The target was an HU family DNA-binding protein from Gemmatimonadota: MRKSEFIDKVARKAEMSRESAARAVEAIFDTAGGALSDAIRASGVVSIPGFGKFRTKKRAARRGRNPQTGELIDIPERMVIQFTAGKGLQEILSESDSKSDRPAGGKTKSKSGAKKRPG

The starting design was a 94-residue helical minibinder: SEEEERMRELRREYKRVMRKIKRLFEELLELGEMEAYEFVDEMYDNVEFAFENYRDEEDPEEKEFYAEQLEKRFEEFYRAYIRIERLIRRKRRQ

Predicted starting complex, target first:
Amino acid sequence: MRKSEFIDKVARKAEMSRESAARAVEAIFDTAGGALSDAIRASGVVSIPGFGKFRTKKRAARRGRNPQTGELIDIPERMVIQFTAGKGLQEILSESDSKSDRPAGGKTKSKSGAKKRPG
Amino acid sequence: SEEEERMRELRREYKRVMRKIKRLFEELLELGEMEAYEFVDEMYDNVEFAFENYRDEEDPEEKEFYAEQLEKRFEEFYRAYIRIERLIRRKRRQ
Repeated sequence: MRKSEFIDKVARKAEMSRESAARAVEAIFDTAGGALSDAIRASGVVSIPGFGKFRTKKRAARRGRNPQTGELIDIPERMVIQFTAGKGLQEILSESDSKSDRPAGGKTKSKSGAKKRPG
Repeated sequence: SEEEERMRELRREYKRVMRKIKRLFEELLELGEMEAYEFVDEMYDNVEFAFENYRDEEDPEEKEFYAEQLEKRFEEFYRAYIRIERLIRRKRRQ
């Protein structure tokens, strides 16, 4: 799905013109000045319940060693951005809407001993 | 409460995993095993992000989901930890 088709879906779901939907999508996702980018720069996290979390982290500098020469190498500090899907988004991929709780073949809970199905 | 007890257990496990990771960094640097070092570095990121996502979540169903993700990262780490320790022992015998 391309961005233009996504904008069409937003327009229909929000009952707005395609032009307004395009502006909304850009206001969210534009990397120069969109709300997502602004929030990441300001707080390092954007959490949308059920959908997921965008999170940044500063990775400390570390030392490495060149295996050919034995010299120590400074690995510089860097920034990392990660998106992690929430439960609701992940469940789109499951075979059903049953909340991903599933009875195991042993029925699940683990307490048992040699019998199986304890409570 | 049961949620509080689970959080305490996950924090203890997180601290254990972080101590093992720190030790692996030290040993791998000493041996010059930079490929393994970079792999451990990626696992370090994955475990930390998973813990923070769990810790900061306030909705109970989402929090349980992130707890499960964190437990998966612990399992992945322990499986790799066994292999990396074997590598370290082989290199120290040479």

The site lay mostly along target strands rich in arginine and lysine. Binder helix 2 ran past target Lys53, Arg55, Lys57, Arg59 and Arg62, while helix 1 reached target Arg62 to Gly64 and helix 3 met target Lys53, Gly86, Lys87 and Gln90. All structures and effects described here were computed, and none was confirmed by experiment. Each variant was made from the best design so far, called the working design, and changes always refer to binder residues.

## Variant 1: Tyr66Trp

Tyr66Trp, in helix 3, was predicted to destabilize the complex greatly. The tyrosine had rested against target Lys53, and with tryptophan the binder could not be placed reliably. The larger ring may not have fitted there.

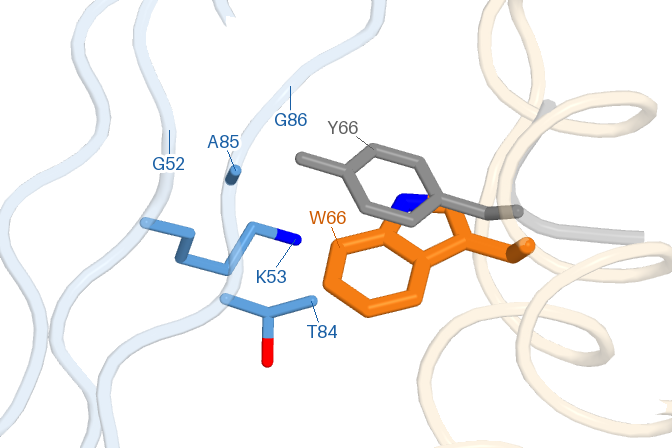
Tyr66Trp, with the old side chain in gray, the new one in orange, and target residues including Lys53 and Thr84 in blue. Each close-up shows one of several predicted models, with close polar atoms joined by dashes; the description keeps to bonds found in a majority of the models.

## Variant 2: Tyr66Glu

Tyr66Glu was predicted to destabilize the complex. No dependable binding geometry emerged, although glutamate could in principle pair with target Lys53. An opposite charge apparently did not replace a ring lying against the lysine.

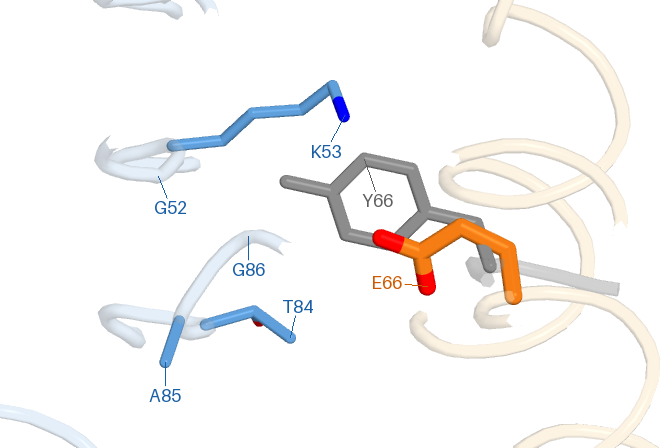
Tyr66Glu beside target Lys53, Thr84 and Ala85.

## Variant 3: Phe65Glu

For Phe65Glu, also in helix 3, the prediction was a destabilized complex. Phenylalanine had covered target Gly86, Lys87 and Gln90, and the variant's placement was uncertain. A flexible, charged side chain probably covered this patch less well than a flat ring.

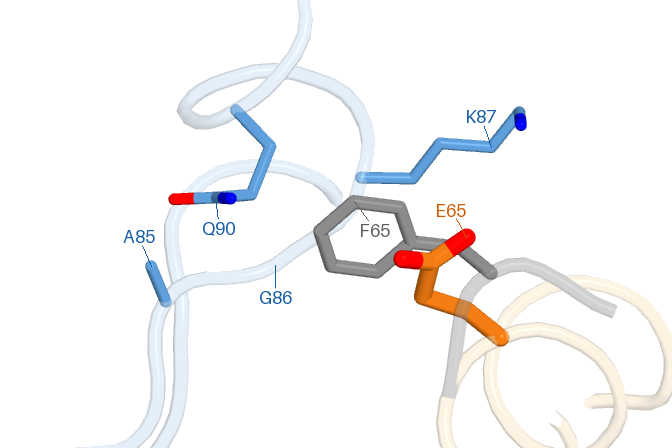
Phe65Glu near target Gly86, Lys87 and Gln90.

## Variant 4: Leu29Gln, Phe49Ala, Phe65Ser

Leu29Gln, Phe49Ala and Phe65Ser, one in each helix, were together predicted to destabilize the complex severely. Leu29 had touched target Arg63 and Gly64, and Phe49 had spanned target Arg55 to Lys57, Val80 and Gln82. Losing nonpolar surface in all three helices may explain why no clear arrangement remained.

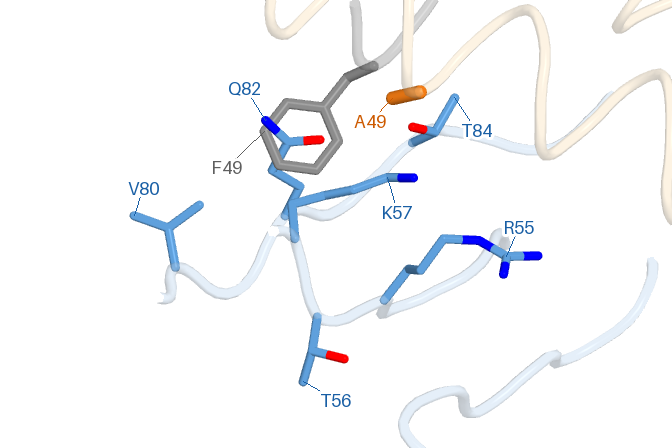
Phe49Ala facing target Arg55, Lys57, Val80 and Gln82.

## Variant 5: Met34Phe, Glu61Phe

Pairing Met34Phe in helix 2 with Glu61Phe in helix 3 was predicted to destabilize the complex. The original residues only grazed target Ile75 and Lys87, respectively, and the variant had no trustworthy placement. Such faint contacts did not explain the result.

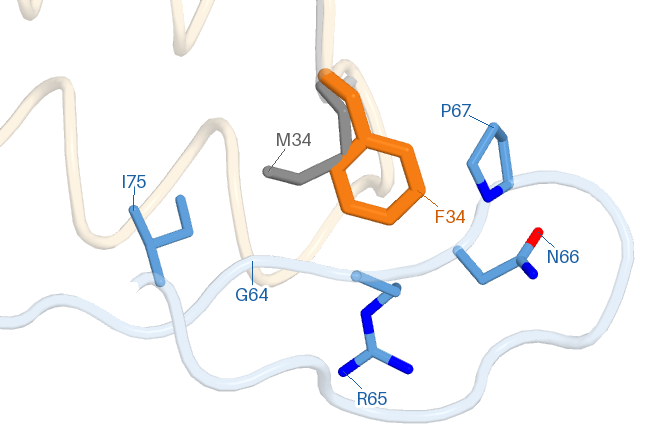
Met34Phe, overlaid on the earlier design's pose, near target Gly64, Arg65 and Ile75.

## Variant 6: Leu29Ala, Asp45Glu, Glu57His

A large destabilization was predicted for Leu29Ala, Asp45Glu and Glu57His. Asp45 in helix 2 had formed salt bridges, or close pairings of opposite charges, with target Arg59 and Arg78. The loop residue Glu57 had done so with target Lys53. The changes trimmed a nonpolar contact, lengthened one acid and removed another, but the uncertain model could not separate their effects.

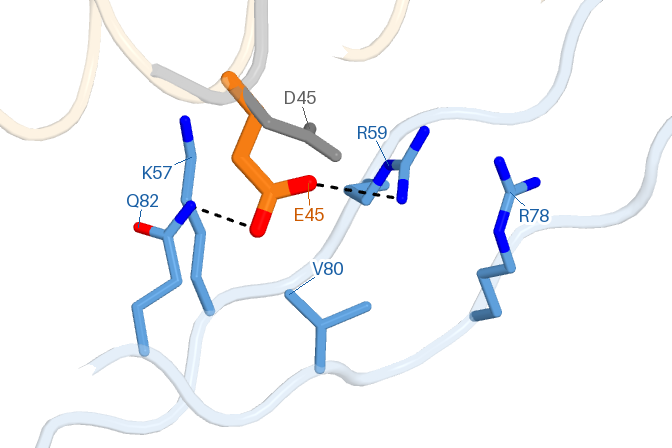
Asp45Glu with target Arg59, Arg78 and Val80.

## Variant 7: Glu52Ala

Glu52Ala, in helix 2, was predicted to stabilize the complex. Alanine gave up a salt bridge to target Lys57 but stayed against target Arg55 and gained a backbone hydrogen bond to it. Elsewhere, binder Tyr37 lost contact with target Ile75. The small side chain may have let the helix settle closer to the strand, outweighing the lost charge pair. This variant became the working design.

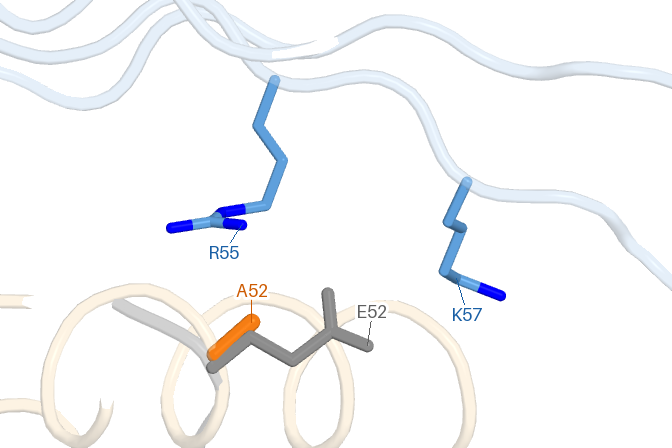
Glu52Ala next to target Arg55 and Lys57.

## Variant 8: Arg6Leu, Ala52Glu

Arg6Leu in helix 1, combined with the reversal Ala52Glu, was predicted to destabilize the complex. Glutamate paired with target Arg55 and Lys57, but the backbone hydrogen bond disappeared and the binder shifted. Position 6 had no lasting target contact in either form, so position 52 was the likelier cause, in agreement with the previous variant.

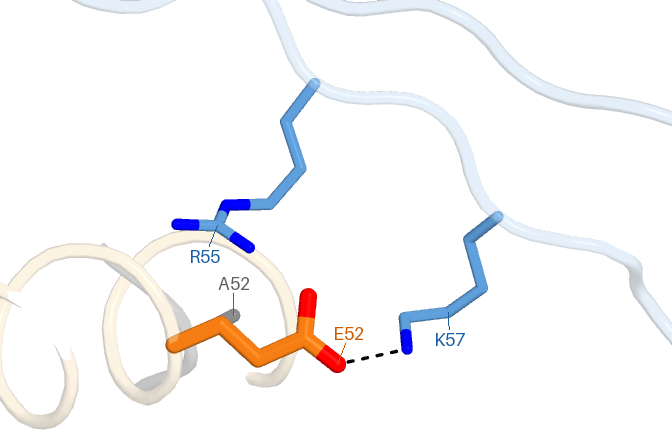
Ala52Glu alongside target Arg55 and Lys57.

## Variant 9: Asp56Asn

Asp56Asn, at the end of helix 2, was predicted to destabilize the complex sharply. Aspartate had formed a salt bridge with target Arg55, and the variant could not be positioned with confidence. Because asparagine is similar in size but neutral, the result suggested that the charge itself mattered.

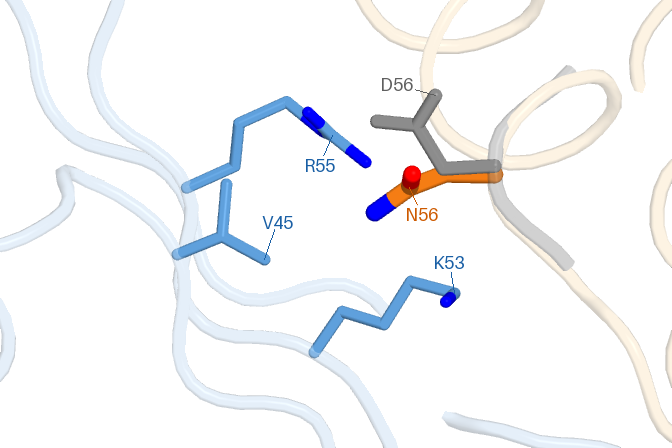
Asp56Asn, superimposed on the earlier design's pose, with target Val45, Lys53 and Arg55.

## Variant 10: Glu30Lys, Asp41Thr, Glu57Leu

Together, Glu30Lys, Asp41Thr and Glu57Leu were predicted to destabilize the complex strongly. Asp41 in helix 2 had paired with target Arg59 and Arg62, and Glu57 with target Lys53, while Glu30 in helix 1 skimmed target Arg65. No reliable arrangement remained, plausibly because three acids were withdrawn from a positively charged site.

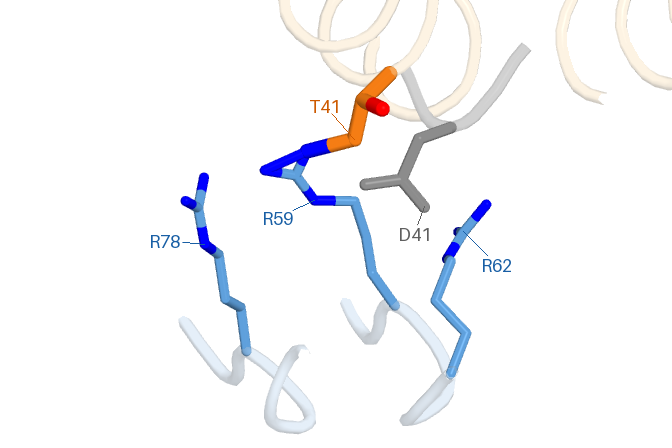
Asp41Thr among target Arg59, Arg62 and Arg78.

## Variant 11: Leu29Ala, Glu62Gly

With Leu29Ala and Glu62Gly, the complex was predicted to be destabilized. In the working design, Leu29 lay against target Arg63 to Arg65 and Leu72, a patch that alanine scarcely reached. Glu62 in helix 3 had hydrogen-bonded to the backbone of target Lys87, whereas glycine held no steady contact. Either loss could have contributed.

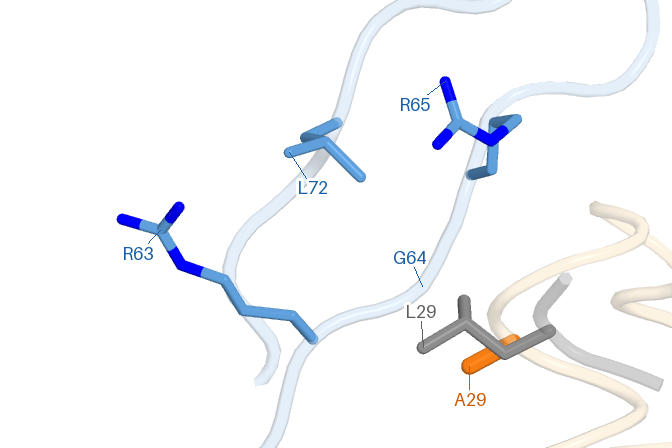
Leu29Ala opposite target Arg63, Gly64, Arg65 and Leu72.

## Variant 12: Asp56Asn, Glu61Leu, Tyr66His

The combination of Asp56Asn, Glu61Leu and Tyr66His was predicted to destabilize the complex greatly. The original residues had met target Arg55, Lys87 (only lightly) and Lys53, respectively, and the new geometry was unresolved. Asp56Asn had been very costly alone, so little could be learned about its companions.

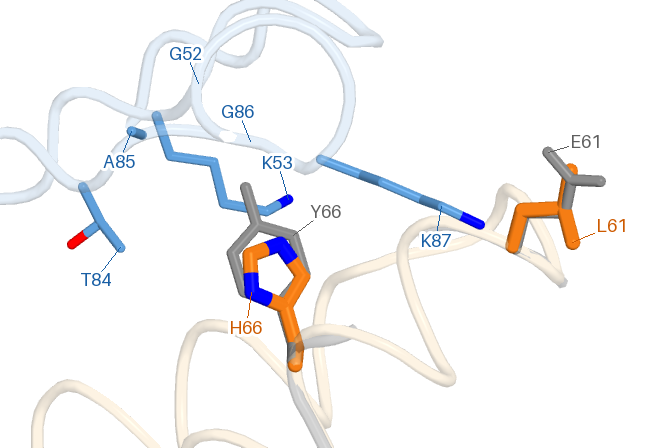
Tyr66His and Glu61Leu, overlaid on the earlier design's pose, near target Lys53, Thr84 and Lys87.

## Variant 13: Asp45Glu, Phe65His

Asp45Glu and Phe65His were jointly predicted to stabilize the complex. Glu45 kept the salt bridge to target Arg59. His65 still covered target Gly86, Lys87 and Gln90 and added a hydrogen bond to the backbone of target Ala85, while binder Phe49 gained contact with target Thr56. Unlike the glutamate and serine tried at position 65, histidine offers polarity within a flat ring. That may have helped, though neither change was tested alone. Both were carried forward.

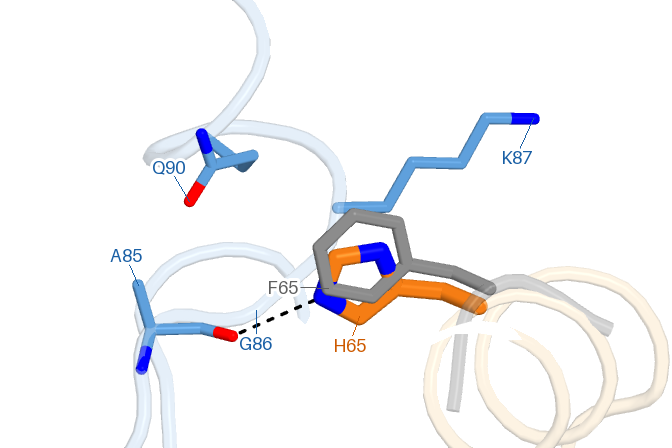
Phe65His against target Ala85, Gly86, Lys87 and Gln90.

## Variant 14: Glu30Asp, Glu35Asp, Tyr44Glu

The prediction for Glu30Asp, Glu35Asp and Tyr44Glu was a stabilized complex. Tyr44 in helix 2 had simply leaned on target Arg59, whereas glutamate kept that contact and formed salt bridges with target Arg59 and Arg62. Nearby, binder Asp41 gained a backbone hydrogen bond to target Arg59 and a salt bridge to target Arg78, and binder Glu45 gained a hydrogen bond to target Gln82.

Position 30 still only brushed target Arg65, and position 35 had no steady contact. Charge matching at position 44 was therefore a plausible but unproven cause. All three changes entered the working design.

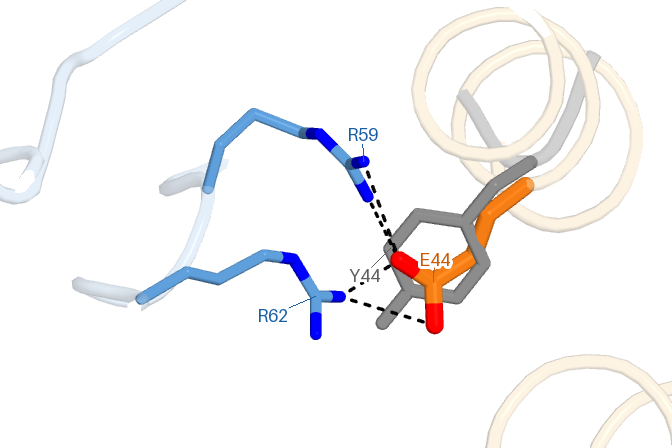
Tyr44Glu beside target Arg59 and Arg62.

## Variant 15: Asn53Asp

Asn53Asp, in helix 2, was predicted to destabilize the complex. Asparagine had hydrogen-bonded to target Arg55 and Thr84, and aspartate kept the latter bond while forming a salt bridge with the arginine. However, binder Asp56 lost a salt bridge to target Lys53, and binder Glu48 no longer rested on target Lys57. The extra acid may have disturbed its neighbors' pairings.

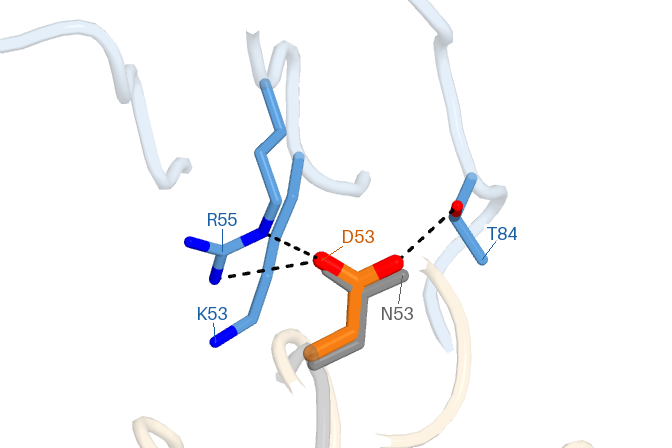
Asn53Asp with target Lys53, Arg55 and Thr84.

## Variant 16: Gly32Ala, Phe74Leu, Tyr78Phe

Gly32Ala in the first loop, with Phe74Leu and Tyr78Phe in helix 3, was predicted to destabilize the complex severely. Gly32 had only grazed target Arg65 and the others had no steady target contact, so the interface did not explain the result or the uncertain placement. The binder's own fold may have suffered.

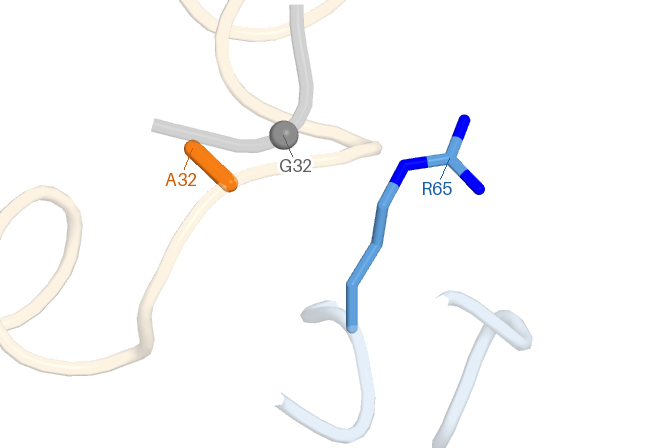
Gly32Ala, laid onto the earlier design's pose, near target Arg65.

## Variant 17: Tyr37Glu, Asn46Met, Glu61Ser

Strong destabilization was predicted when Tyr37Glu and Asn46Met in helix 2 accompanied Glu61Ser. Glu37 still touched target Arg62 but lacked tyrosine's hydrogen bond to the backbone of target Arg63. Met46 lost asparagine's bond to target Gln82, and Ser61 replaced a salt bridge to target Lys87 with a hydrogen bond. Binder Leu29 also lost some packing, so several losses probably added up.

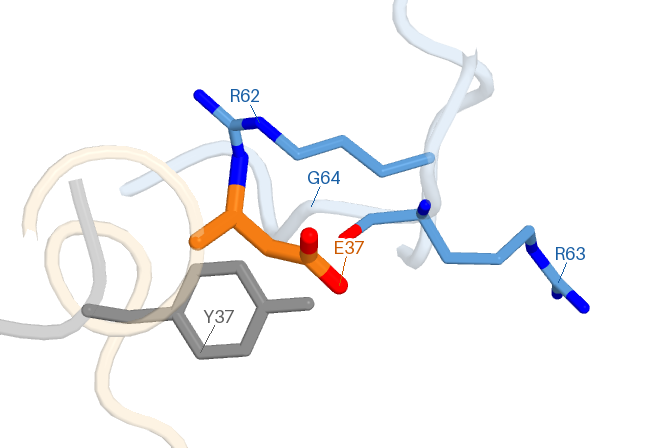
Tyr37Glu, with the old binder laid onto the new pose, by target Arg62, Arg63 and Gly64.

## Variant 18: Glu45Lys

Glu45Lys was predicted to destabilize the complex greatly. Glutamate had engaged target Arg59, Val80 and Gln82, but lysine retained only the valine contact. The binder shifted, and its Ala52, Asp56 and Glu57 lost interactions with target Arg55 or Lys53. Repulsion from target Arg59 probably displaced the helix.

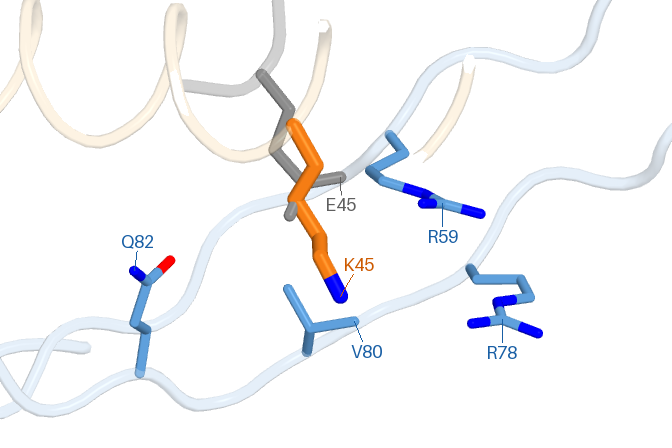
Glu45Lys facing target Arg59, Arg78, Val80 and Gln82.

## The resulting design

The best design was variant 14, which carried Glu30Asp, Glu35Asp, Tyr44Glu, Asp45Glu, Glu52Ala and Phe65His. Its interface was modelled with confidence, and its complex was predicted to be far more stable than the starting one.

Its sequence was: SEEEERMRELRREYKRVMRKIKRLFEELLDLGEMDAYEFVDEMEENVEFAFANYRDEEDPEEKEHYAEQLEKRFEEFYRAYIRIERLIRRKRRQ

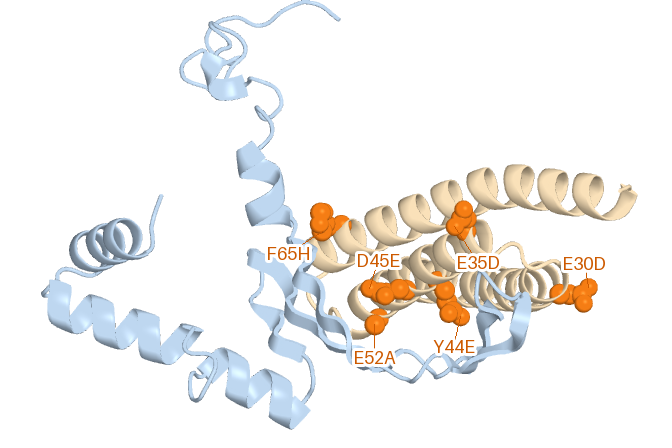
The whole final complex, with the target in pale blue, the binder in pale orange and side chains that differ from the start as orange spheres.

The predictions favored an acidic face on and just beyond helix 2. Binder Asp41, Glu44, Glu45 and Glu48 met the cluster of target Arg59, Arg62 and Arg78, while binder Asp56 and Glu57 met target Lys53, with Asp56 also holding target Arg55. Placement seemed to matter more than total charge, since small Ala52 and neutral Asn53 were preferred to acids that formed salt bridges of their own.

Around those charges, the favored binder kept bulky nonpolar side chains at Leu29 and Phe49, tyrosines at 37 and 66, a hydrogen-bonding ring at His65, and polar links from Asn46, Glu61 and Glu62. Much of this evidence came from grouped changes. The predictions argued against neutralizing Asp56, putting a positive charge at 45, placing acids at 52, 53, 65 or 66, or enlarging Tyr66 to tryptophan. Less directly, they discouraged trimming the nonpolar contacts or assuming that residues outside the interface were free to change.